# Reshaping a nanobody against a carboxymuconolactone decarboxylase family protein

Target, from Actinomycetes: MEPVRRDLPHGSRPLRGGTAQVSRTTVLDREVGQALSALSATAKRGLGDPGLAELVVIRASQLNHCAFCLDMHLALARRHGVSERQLDLLAAWEEAGDGVFDERERAALALTEAVTILTDGFVPAEVYSAAAKHFDEPRLAHLIALIVAINNWNRVMVARRIPPGGHTP

Starting nanobody: EVQLVESGGGLVQPGGSLRLSCAASGYTSSIVYMGWYRQAPGKGREFVAAIFLLGRTYYADSVKGRFTISRDNSKNTVYLQMNSLRAEDTAVYYCAAGTEENPYQAYWGQGTQVTVSS

Predicted structure:
């Protein structure tokens, strides 16, 4: 499988980290939050692999630069027994090789990247085929749903400027 | 459904201390964070402090060094020790919590009034 990776255009944009901005007071509507939560729960249950789910969720959160989601899911991953070595190397999973992430994990992570950075290849056929080799049709559907669910939460948390720890500047 | 019950609010003089408590019940998956927000009259709700799974804590700049958040995991109870209180700390303090199944949208308590006044 040939990795599809692009440099994200985030050069000199001052959207985060350095400068205090207007407070964001918009609260996520309760019913909207419940719908998003139901999607997340259904996808995780259908995938049936809590450790893999955390790897997928963390990788998407890294790609979308969602600090709240990343901080939260690193803690959850450890609770589900994901090794420190995998967590330390997850940002470089492709280069780390199959000694750190096995073929099934690598297929899931490649799909995570392709669905997250959707317009960078529109989920290439080789990425999808590799995932289909390791996940039967129902589990693949839930894996895709999980990637979608975390991308939704990444967007909600970043748009609301929710920092790690849930505090706002 | 998750329910949060705050206690410990009251009237205190400037420079004084209060300790708020919040107990969680009705959860079906683990509580992964608990925290405090406050709302003064005519203002929006603002973050105060939070404690996450494994004990990591976060504080708003306005309370750092004066407030301490802690958690009793055996009881799923969070505490906010508030020292060196100022008039601008006057607000309704709300407990918030997230679960493993829904860590993104907090459940909220009813709030407890803290009044700092001479």
């Amino acid at each position: 499988m040939e990795p599809v990776r692009r440099d994200l255009p985030h050069g000199s944009r001052p959207l985060r980290g350095g400068t205090a901005q207007v407070s964001r007071t918009t609260v996520l509507d309760r019913e909207v939050g419940q719908a998003l939560s139901a999607l997340s729960a259904t996808a995780k249950r259908g995938l049936g692999d809590p450790g893999l789910a955390e790897l997928v969720v963390i990788r998407a959160s890294q790609l979308n630069h969602c600090a709240f989601c990343l901080d939260m899911h690193l803690a959850l991953a450890r609770r589900h027994g994901v090794s420190e070595r995998q967590l330390d190397l997850l940002a470089a999973w492709e280069e780390a090789g199959d000694g750190v992430f096995d073929e099934r994990e690598r297929a899931a992570l490649a799909l995570t990247e392709a669905v997250t950075i959707l317009t960078d290849g529109f989920v290439p056929a080789e990425v999808y085929s590799a995932a289909a080799k390791h996940f039967d049709e129902p589990r693949l559907a839930h894996l895709i749903a999980l990637i979608v669910a975390i991308n939704n939460w990444n967007r909600v948390m970043v748009a609301r400027r929710i920092p790690p720890g849930g505090h706002t500047p | 459904e998750v329910q949060l019950v705050e206690s410990g609010g009251g009237l205190v003089q400037p420079g004084g201390s209060l300790r708020l408590s919040c107990a969680a019940s009705g959860y079906t998956s683990s509580i992964v964070y608990m925290g405090w927000y406050r709302q003064a009259p005519g203002k929006g709700r603002e973050f105060v402090a939070a404690i996450f799974l494994l004990g990591r804590t976060y504080y708003a700049d306005s309370v750092k060094g004066r407030f301490t958040i802690s958690r009793d995991n055996s009881k799923n109870t969070v505490y906010l020790q508030m020292n060196s209180l100022r008039a601008e700390d006057t607000a309704v303090y709300y407990c918030a919590a997230g679960t493993e199944e829904n860590p993104y949208q907090a459940y909220w308590g009813q709030g407890t009034q803290v009044t700092v006044s001479s």

The site is largely helical. Target Phe68, Met72, Leu76, Trp153 and Met157 offer nonpolar surface, Lys44, Arg45, Asp71 and Arg79 supply charges, and Gly165 to Pro169 form a terminal loop. Residues are numbered sequentially along each chain, not by an antibody scheme.

All structures and outcomes here are predictions, with no measured affinity behind them. Each trial swaps binder residues in the parent sequence, the best design so far.

## Trial 1

What does p.Gly98Arg do in CDR3?

It brings a predicted gain and is carried forward. Glycine makes no lasting contact, whereas arginine lies against target Phe68, suggesting that its long side chain fills unused space. Binder Tyr33 also picks up a hydrogen bond to the backbone of target Gly165.

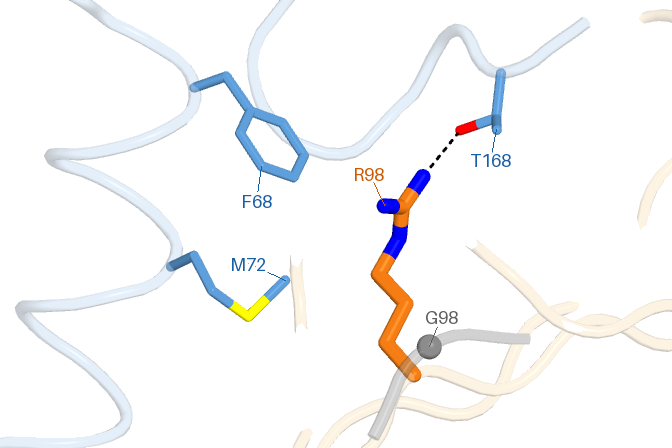
The p.Gly98Arg swap, old side chain gray and new orange, with target Phe68, Met72 and Thr168 in blue. Here and below, any dashes link polar atoms that lie close in one sampled model; the discussion ignores those that don't recur across predictions.

## Trial 2

How do p.Phe52Arg in CDR2 and p.Pro103Leu in CDR3 fare together?

The pair earns a predicted gain and enters the parent sequence. Like phenylalanine, binder Arg52 touches target Met72, but it trades contact with Ala75 for a salt bridge to Asp71 and hydrogen bonds to the Asp71 and Gly165 backbones. Binder Leu103 extends proline's packing on target Met72 to His73. Either charge pairing or fuller packing could be responsible.

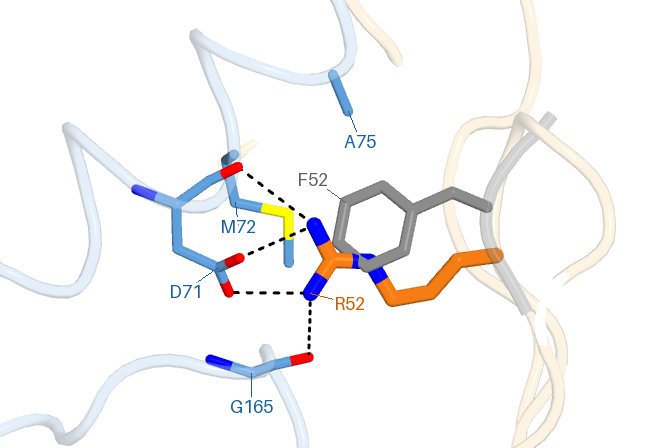
The p.Phe52Arg swap with target Asp71, Met72, Ala75 and Gly165.

## Trial 3

What follows from p.Leu53Tyr in CDR2 with p.Leu103Pro and p.Ala106Leu in CDR3?

The prediction stays about level, so the parent sequence stands. Binder Tyr53 keeps target Arg79 but gives up Leu76, while binder Pro103 exchanges target His73 for Leu76. Binder Leu106 reaches target Pro169, which alanine does not. These changes may offset one another.

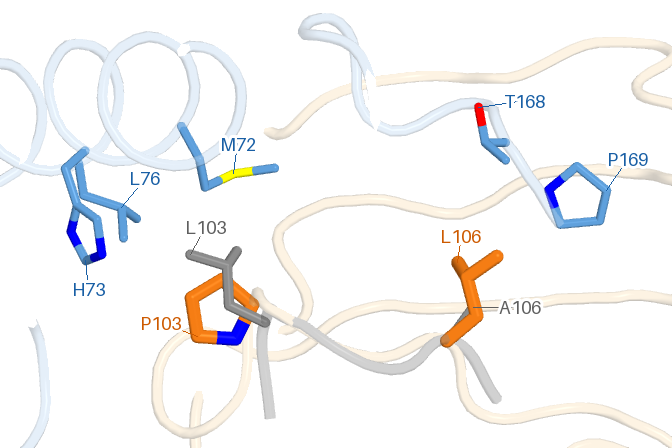
The p.Leu103Pro and p.Ala106Leu swaps with target Met72, His73, Leu76 and Pro169.

## Trial 4

How does CDR3 respond to p.Asn102Arg?

A large predicted loss follows. Asparagine's hydrogen bond to target Ser37 disappears, and the arginine sits near target Arg30, where the positive charges probably repel.

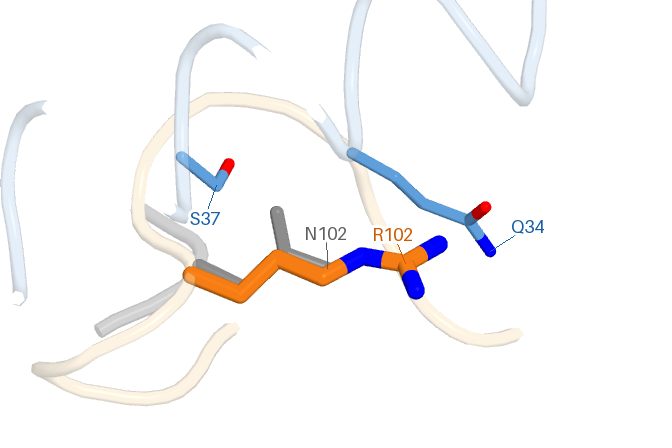
The p.Asn102Arg swap with target Gln34 and Ser37.

## Trial 5

What is the effect of p.Glu100Ile in CDR3?

The predicted loss is severe. Glutamate forms a salt bridge with target Lys44, hydrogen-bonds to His80 and rests against Leu76. The variant cannot be placed reliably, suggesting that the polar links matter despite the like charge of nearby target Glu54.

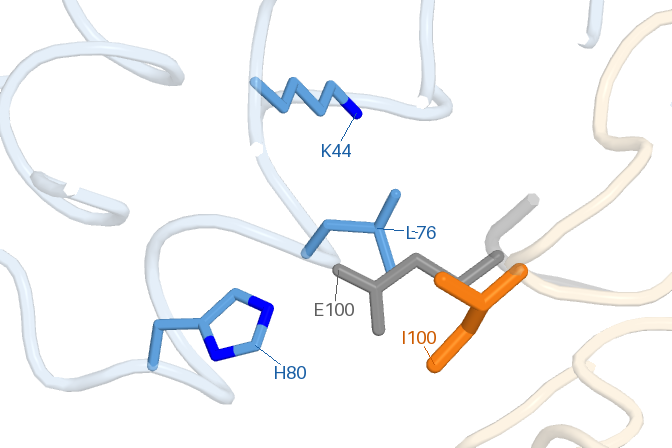
The p.Glu100Ile swap with target Lys44, Leu76 and His80.

## Trial 6

What happens with p.Tyr33Asn, p.Leu54Gln and p.Leu103Asp, one in each CDR?

They produce a large predicted loss and no dependable binding geometry. In the parent sequence, Tyr33 packs and hydrogen-bonds with target Gly166 and His167, Leu54 touches target Arg78, and Leu103 covers target Met72 and His73. Small or polar replacements plausibly sacrifice this packing, but no swap is isolated.

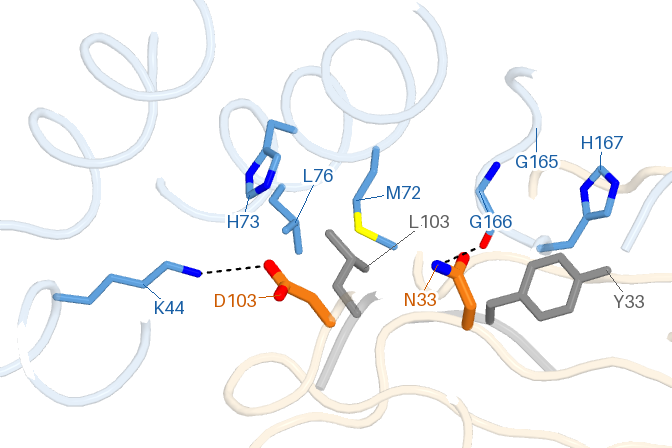
The p.Tyr33Asn and p.Leu103Asp swaps with target Met72, His73, Gly166 and His167.

## Trial 7

Where do p.Ser29Phe in CDR1 and p.Leu53Tyr in CDR2 lead?

They lead to a steep predicted loss. Binder position 29, previously without a stable contact, now hydrogen-bonds through its backbone to target Arg79. Binder Tyr53 again keeps target Arg79 and loses Leu76. These modest shifts do not explain so large a drop.

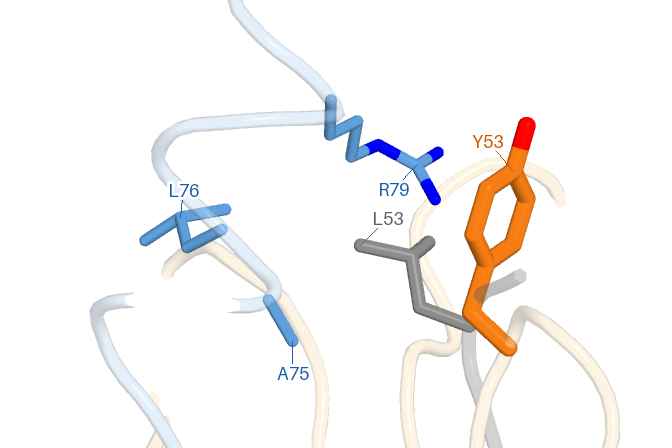
The p.Leu53Tyr swap with target Ala75, Leu76 and Arg79.

## Trial 8

What if p.Glu100Ile comes with p.Ala106Leu in CDR3?

The predicted loss is again large, and the binder's placement is uncertain. Binder Ala106 has no steady contact to lose. Removing glutamate's links to target Lys44 and His80 is the likelier cause, given trial 5.

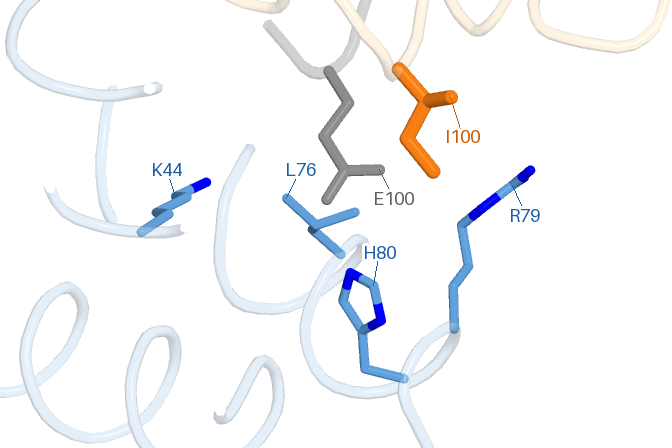
The p.Glu100Ile swap with target Lys44, Leu76, Arg79 and His80.

## Trial 9

How do p.Glu101Asp, p.Leu103Ile and p.Ala106Leu combine in CDR3?

The result is a predicted gain, and all three join the parent sequence. Binder Asp101 retains contact with target Ala41 and adds salt bridges to Lys44 and Arg45. Binder Ile103 adds target Leu76 to Met72 and His73, and binder Leu106 newly meets target Pro169. Each suits its surroundings chemically, though this trial cannot divide the credit.

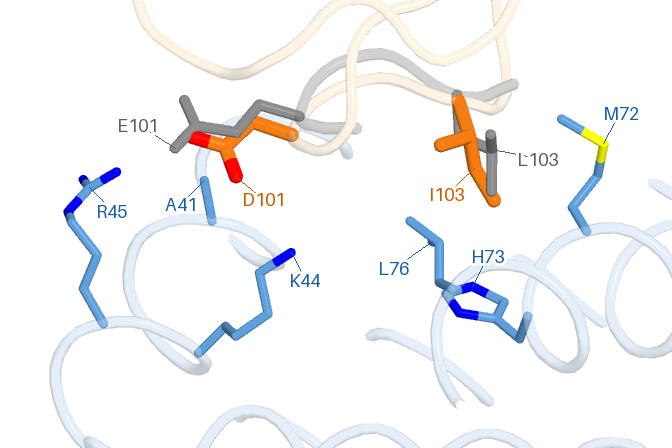
The p.Leu103Ile and p.Glu101Asp swaps with target Lys44, Arg45, Met72, His73 and Leu76.

## Trial 10

What comes of p.Glu100Leu, p.Asn102Leu and p.Gln105Ser in CDR3?

A heavy predicted loss results, with no trustworthy model of the complex. In the parent sequence, Glu100 now pairs with target Lys44 and Arg79, Asn102 hydrogen-bonds to target Ser37, and Gln105 to the backbone of target Gln34. Leucine side chains cannot make such bonds, and serine may be too short.

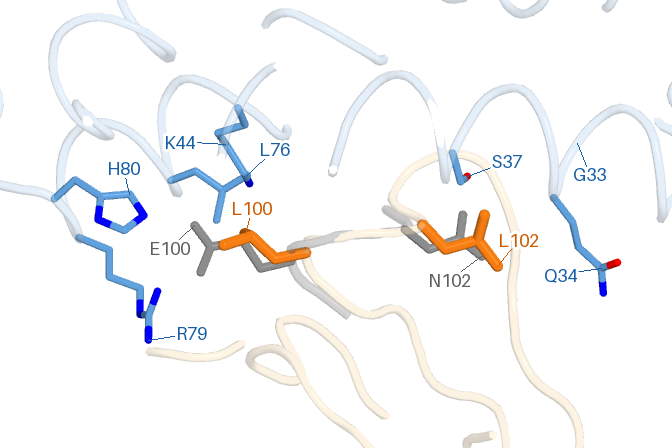
The p.Glu100Leu and p.Asn102Leu swaps, laid onto the parent sequence's pose, with target Ser37, Lys44, Arg79 and His80.

## Trial 11

What does p.Leu53Met do in CDR2?

Predicted binding hardly moves, and leucine stays. Methionine loses target Ala75 but still lies against Leu76 and Arg79, so this flexible nonpolar chain seems an adequate substitute.

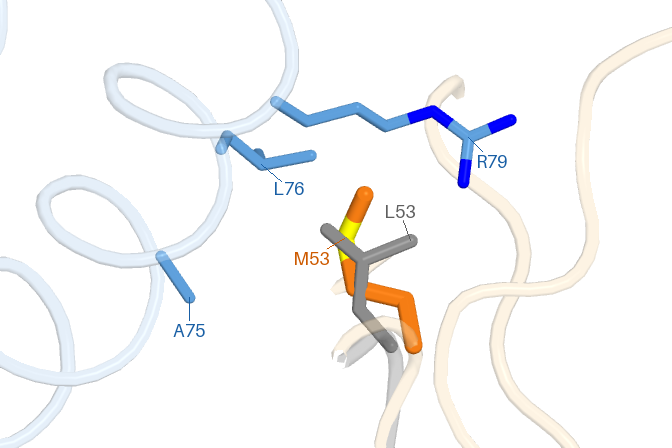
The p.Leu53Met swap with target Ala75, Leu76 and Arg79.

## Trial 12

How does the CDR3 charge reversal p.Arg98Glu fare?

It causes a large predicted loss and leaves the pose unresolved. Arginine packs against target Phe68 and Gly166 and hydrogen-bonds to the latter's backbone. Glutamate is shorter and cannot donate that bond, which may explain the result.

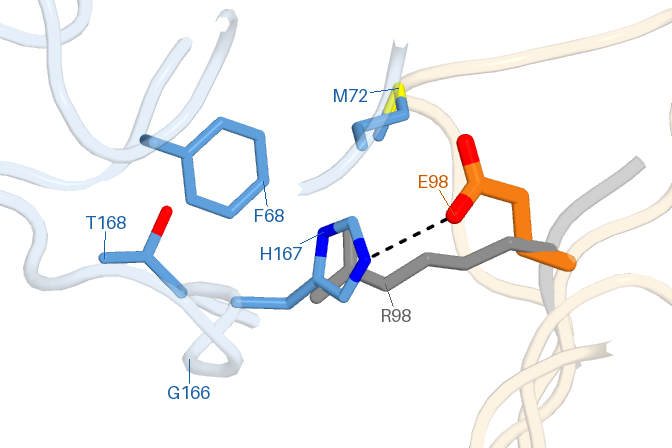
The p.Arg98Glu swap with target Phe68, Gly166 and His167.

## Trial 13

What about p.Tyr33Asn in CDR1 with p.Asn102Leu in CDR3?

Together they give a sharp predicted loss, with no reliable placement. Gone are the tyrosine that holds target Gly166 and His167 and the amide that bonds to target Ser37. Either removal could be decisive.

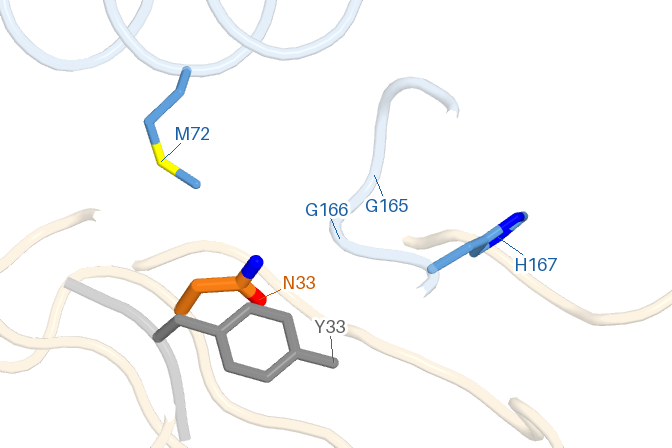
The p.Tyr33Asn swap with target Gly165, Gly166 and His167.

## Trial 14

How does CDR1 respond to p.Ser30Asn?

The prediction is essentially unchanged, and serine remains. Its hydrogen bond to target Arg79 gives way to a glancing contact, suggesting that this bond contributes little.

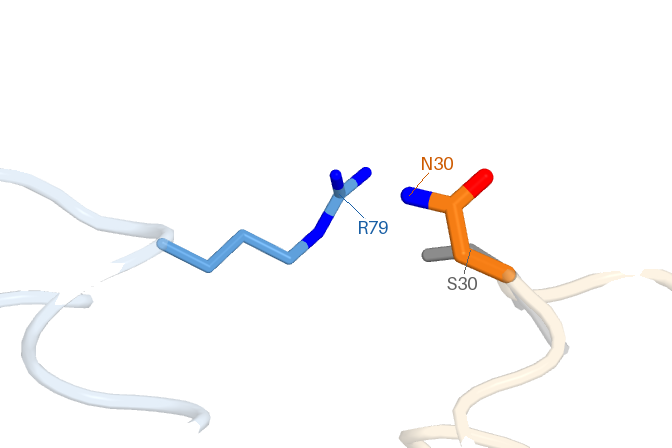
The p.Ser30Asn swap with target Arg79.

## Trial 15

What happens when p.Asp101Glu and p.Ile103Pro restore two starting CDR3 residues?

Neither a gain nor a loss is predicted, so the parent sequence holds. Binder Glu101 keeps target Ala41 and Arg45 but loses Lys44, and binder Pro103 touches only target Met72. New packing by binder Tyr104 on target Cys69 and binder Gln105 on target Trp153 may compensate.

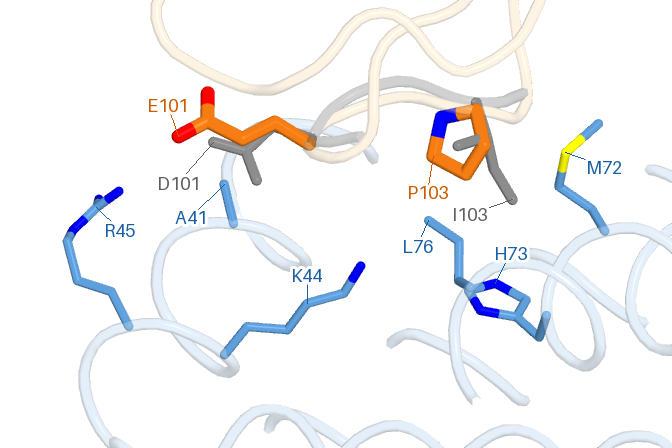
The p.Asp101Glu and p.Ile103Pro swaps with target Lys44, Arg45, Met72, His73 and Leu76.

## Trial 16

What does p.Asp101Glu do alone?

It is predicted to be about neutral and is not kept. The longer acid pairs with target Arg45 but not Lys44, so that extra salt bridge seems unnecessary for the predicted gain in trial 9.

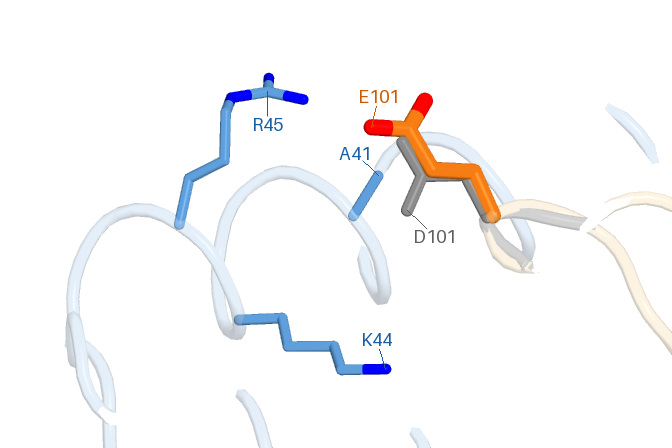
The p.Asp101Glu swap with target Ala41, Lys44 and Arg45.

## Trial 17

What follows from p.Leu53Pro in CDR2 with p.Ile103Phe and p.Tyr104Asp in CDR3?

The predicted loss is large, and no convincing pose emerges. Binder Tyr104 normally nestles against target Phe68, Trp153 and Met157 and hydrogen-bonds to His73, a largely nonpolar setting ill suited to aspartate. Proline might also distort CDR2, and phenylalanine might crowd target Met72, so the cause remains open.

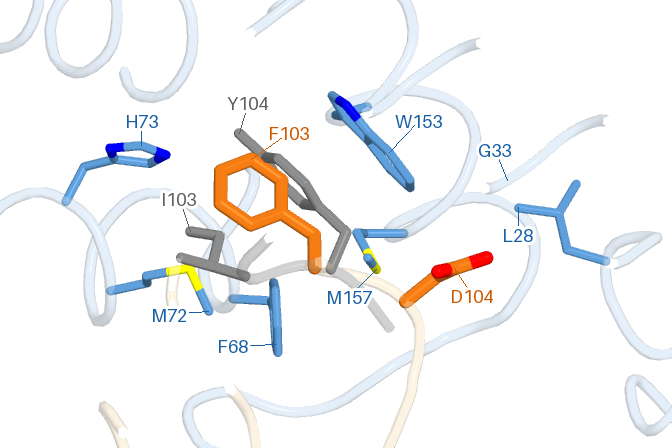
The p.Ile103Phe and p.Tyr104Asp swaps with target Phe68, Met72, His73, Trp153 and Met157.

## Trial 18

How do p.Leu53Gln in CDR2 and p.Gln105Arg in CDR3 fare?

The pair incurs a large predicted loss. Binder Gln53 keeps target Arg79 but lets go of Ala75 and Leu76. Binder Arg105 finds no stable partner, whereas glutamine touches target Leu28 and Gly33 and bonds to the Gln34 backbone. Both changes may contribute.

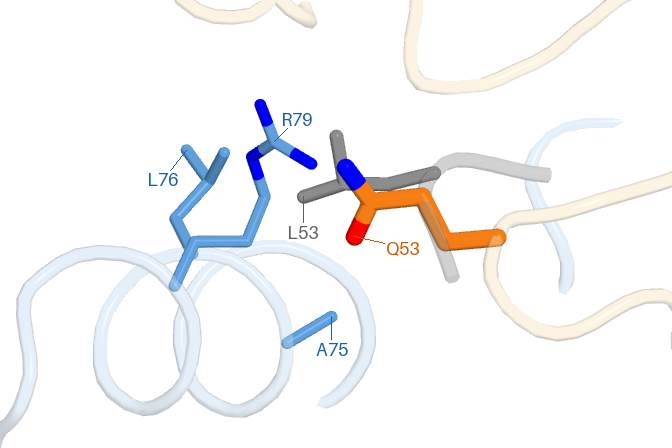
The p.Leu53Gln swap with target Ala75, Leu76 and Arg79.

## Which design comes out best?

The design from trial 9 does, with a large predicted gain over the start and a confidently modelled interface. Its net swaps are p.Phe52Arg, p.Gly98Arg, p.Glu101Asp, p.Pro103Ile and p.Ala106Leu.

Final nanobody: EVQLVESGGGLVQPGGSLRLSCAASGYTSSIVYMGWYRQAPGKGREFVAAIRLLGRTYYADSVKGRFTISRDNSKNTVYLQMNSLRAEDTAVYYCAARTEDNIYQLYWGQGTQVTVSS

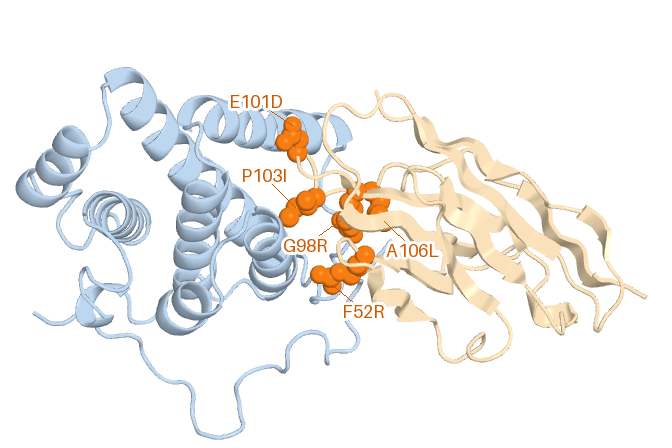
The final complex, target pale blue and binder pale orange, with side chains that differ from the start as orange spheres.

## What does this target want from a binder?

The predictions most clearly favor binder Arg98, reaching target Phe68 and the terminal loop, and binder Glu100, facing target Lys44, Arg79 and His80. Single swaps support both. They also favor asparagine over arginine at binder position 102, beside target Ser37, while either acid serves at binder position 101.

Combined swaps give less certain support to binder Arg52 opposite target Asp71, binder Tyr33 and Leu106 along the terminal loop, Tyr104 on the aromatic patch, and Gln105 as a backbone hydrogen-bond partner. Nonpolar side chains suit the helix bearing target Met72 and Leu76: leucine or methionine at binder position 53, and isoleucine, leucine or proline at 103.

The predictions argue against an acid at binder position 98, an aliphatic residue at 100 and a positive charge at 102, and more tentatively against shrinking Tyr33 or putting acids at 103 and 104. They favor chemistry matched to each patch, since an added contact does not by itself ensure a predicted gain.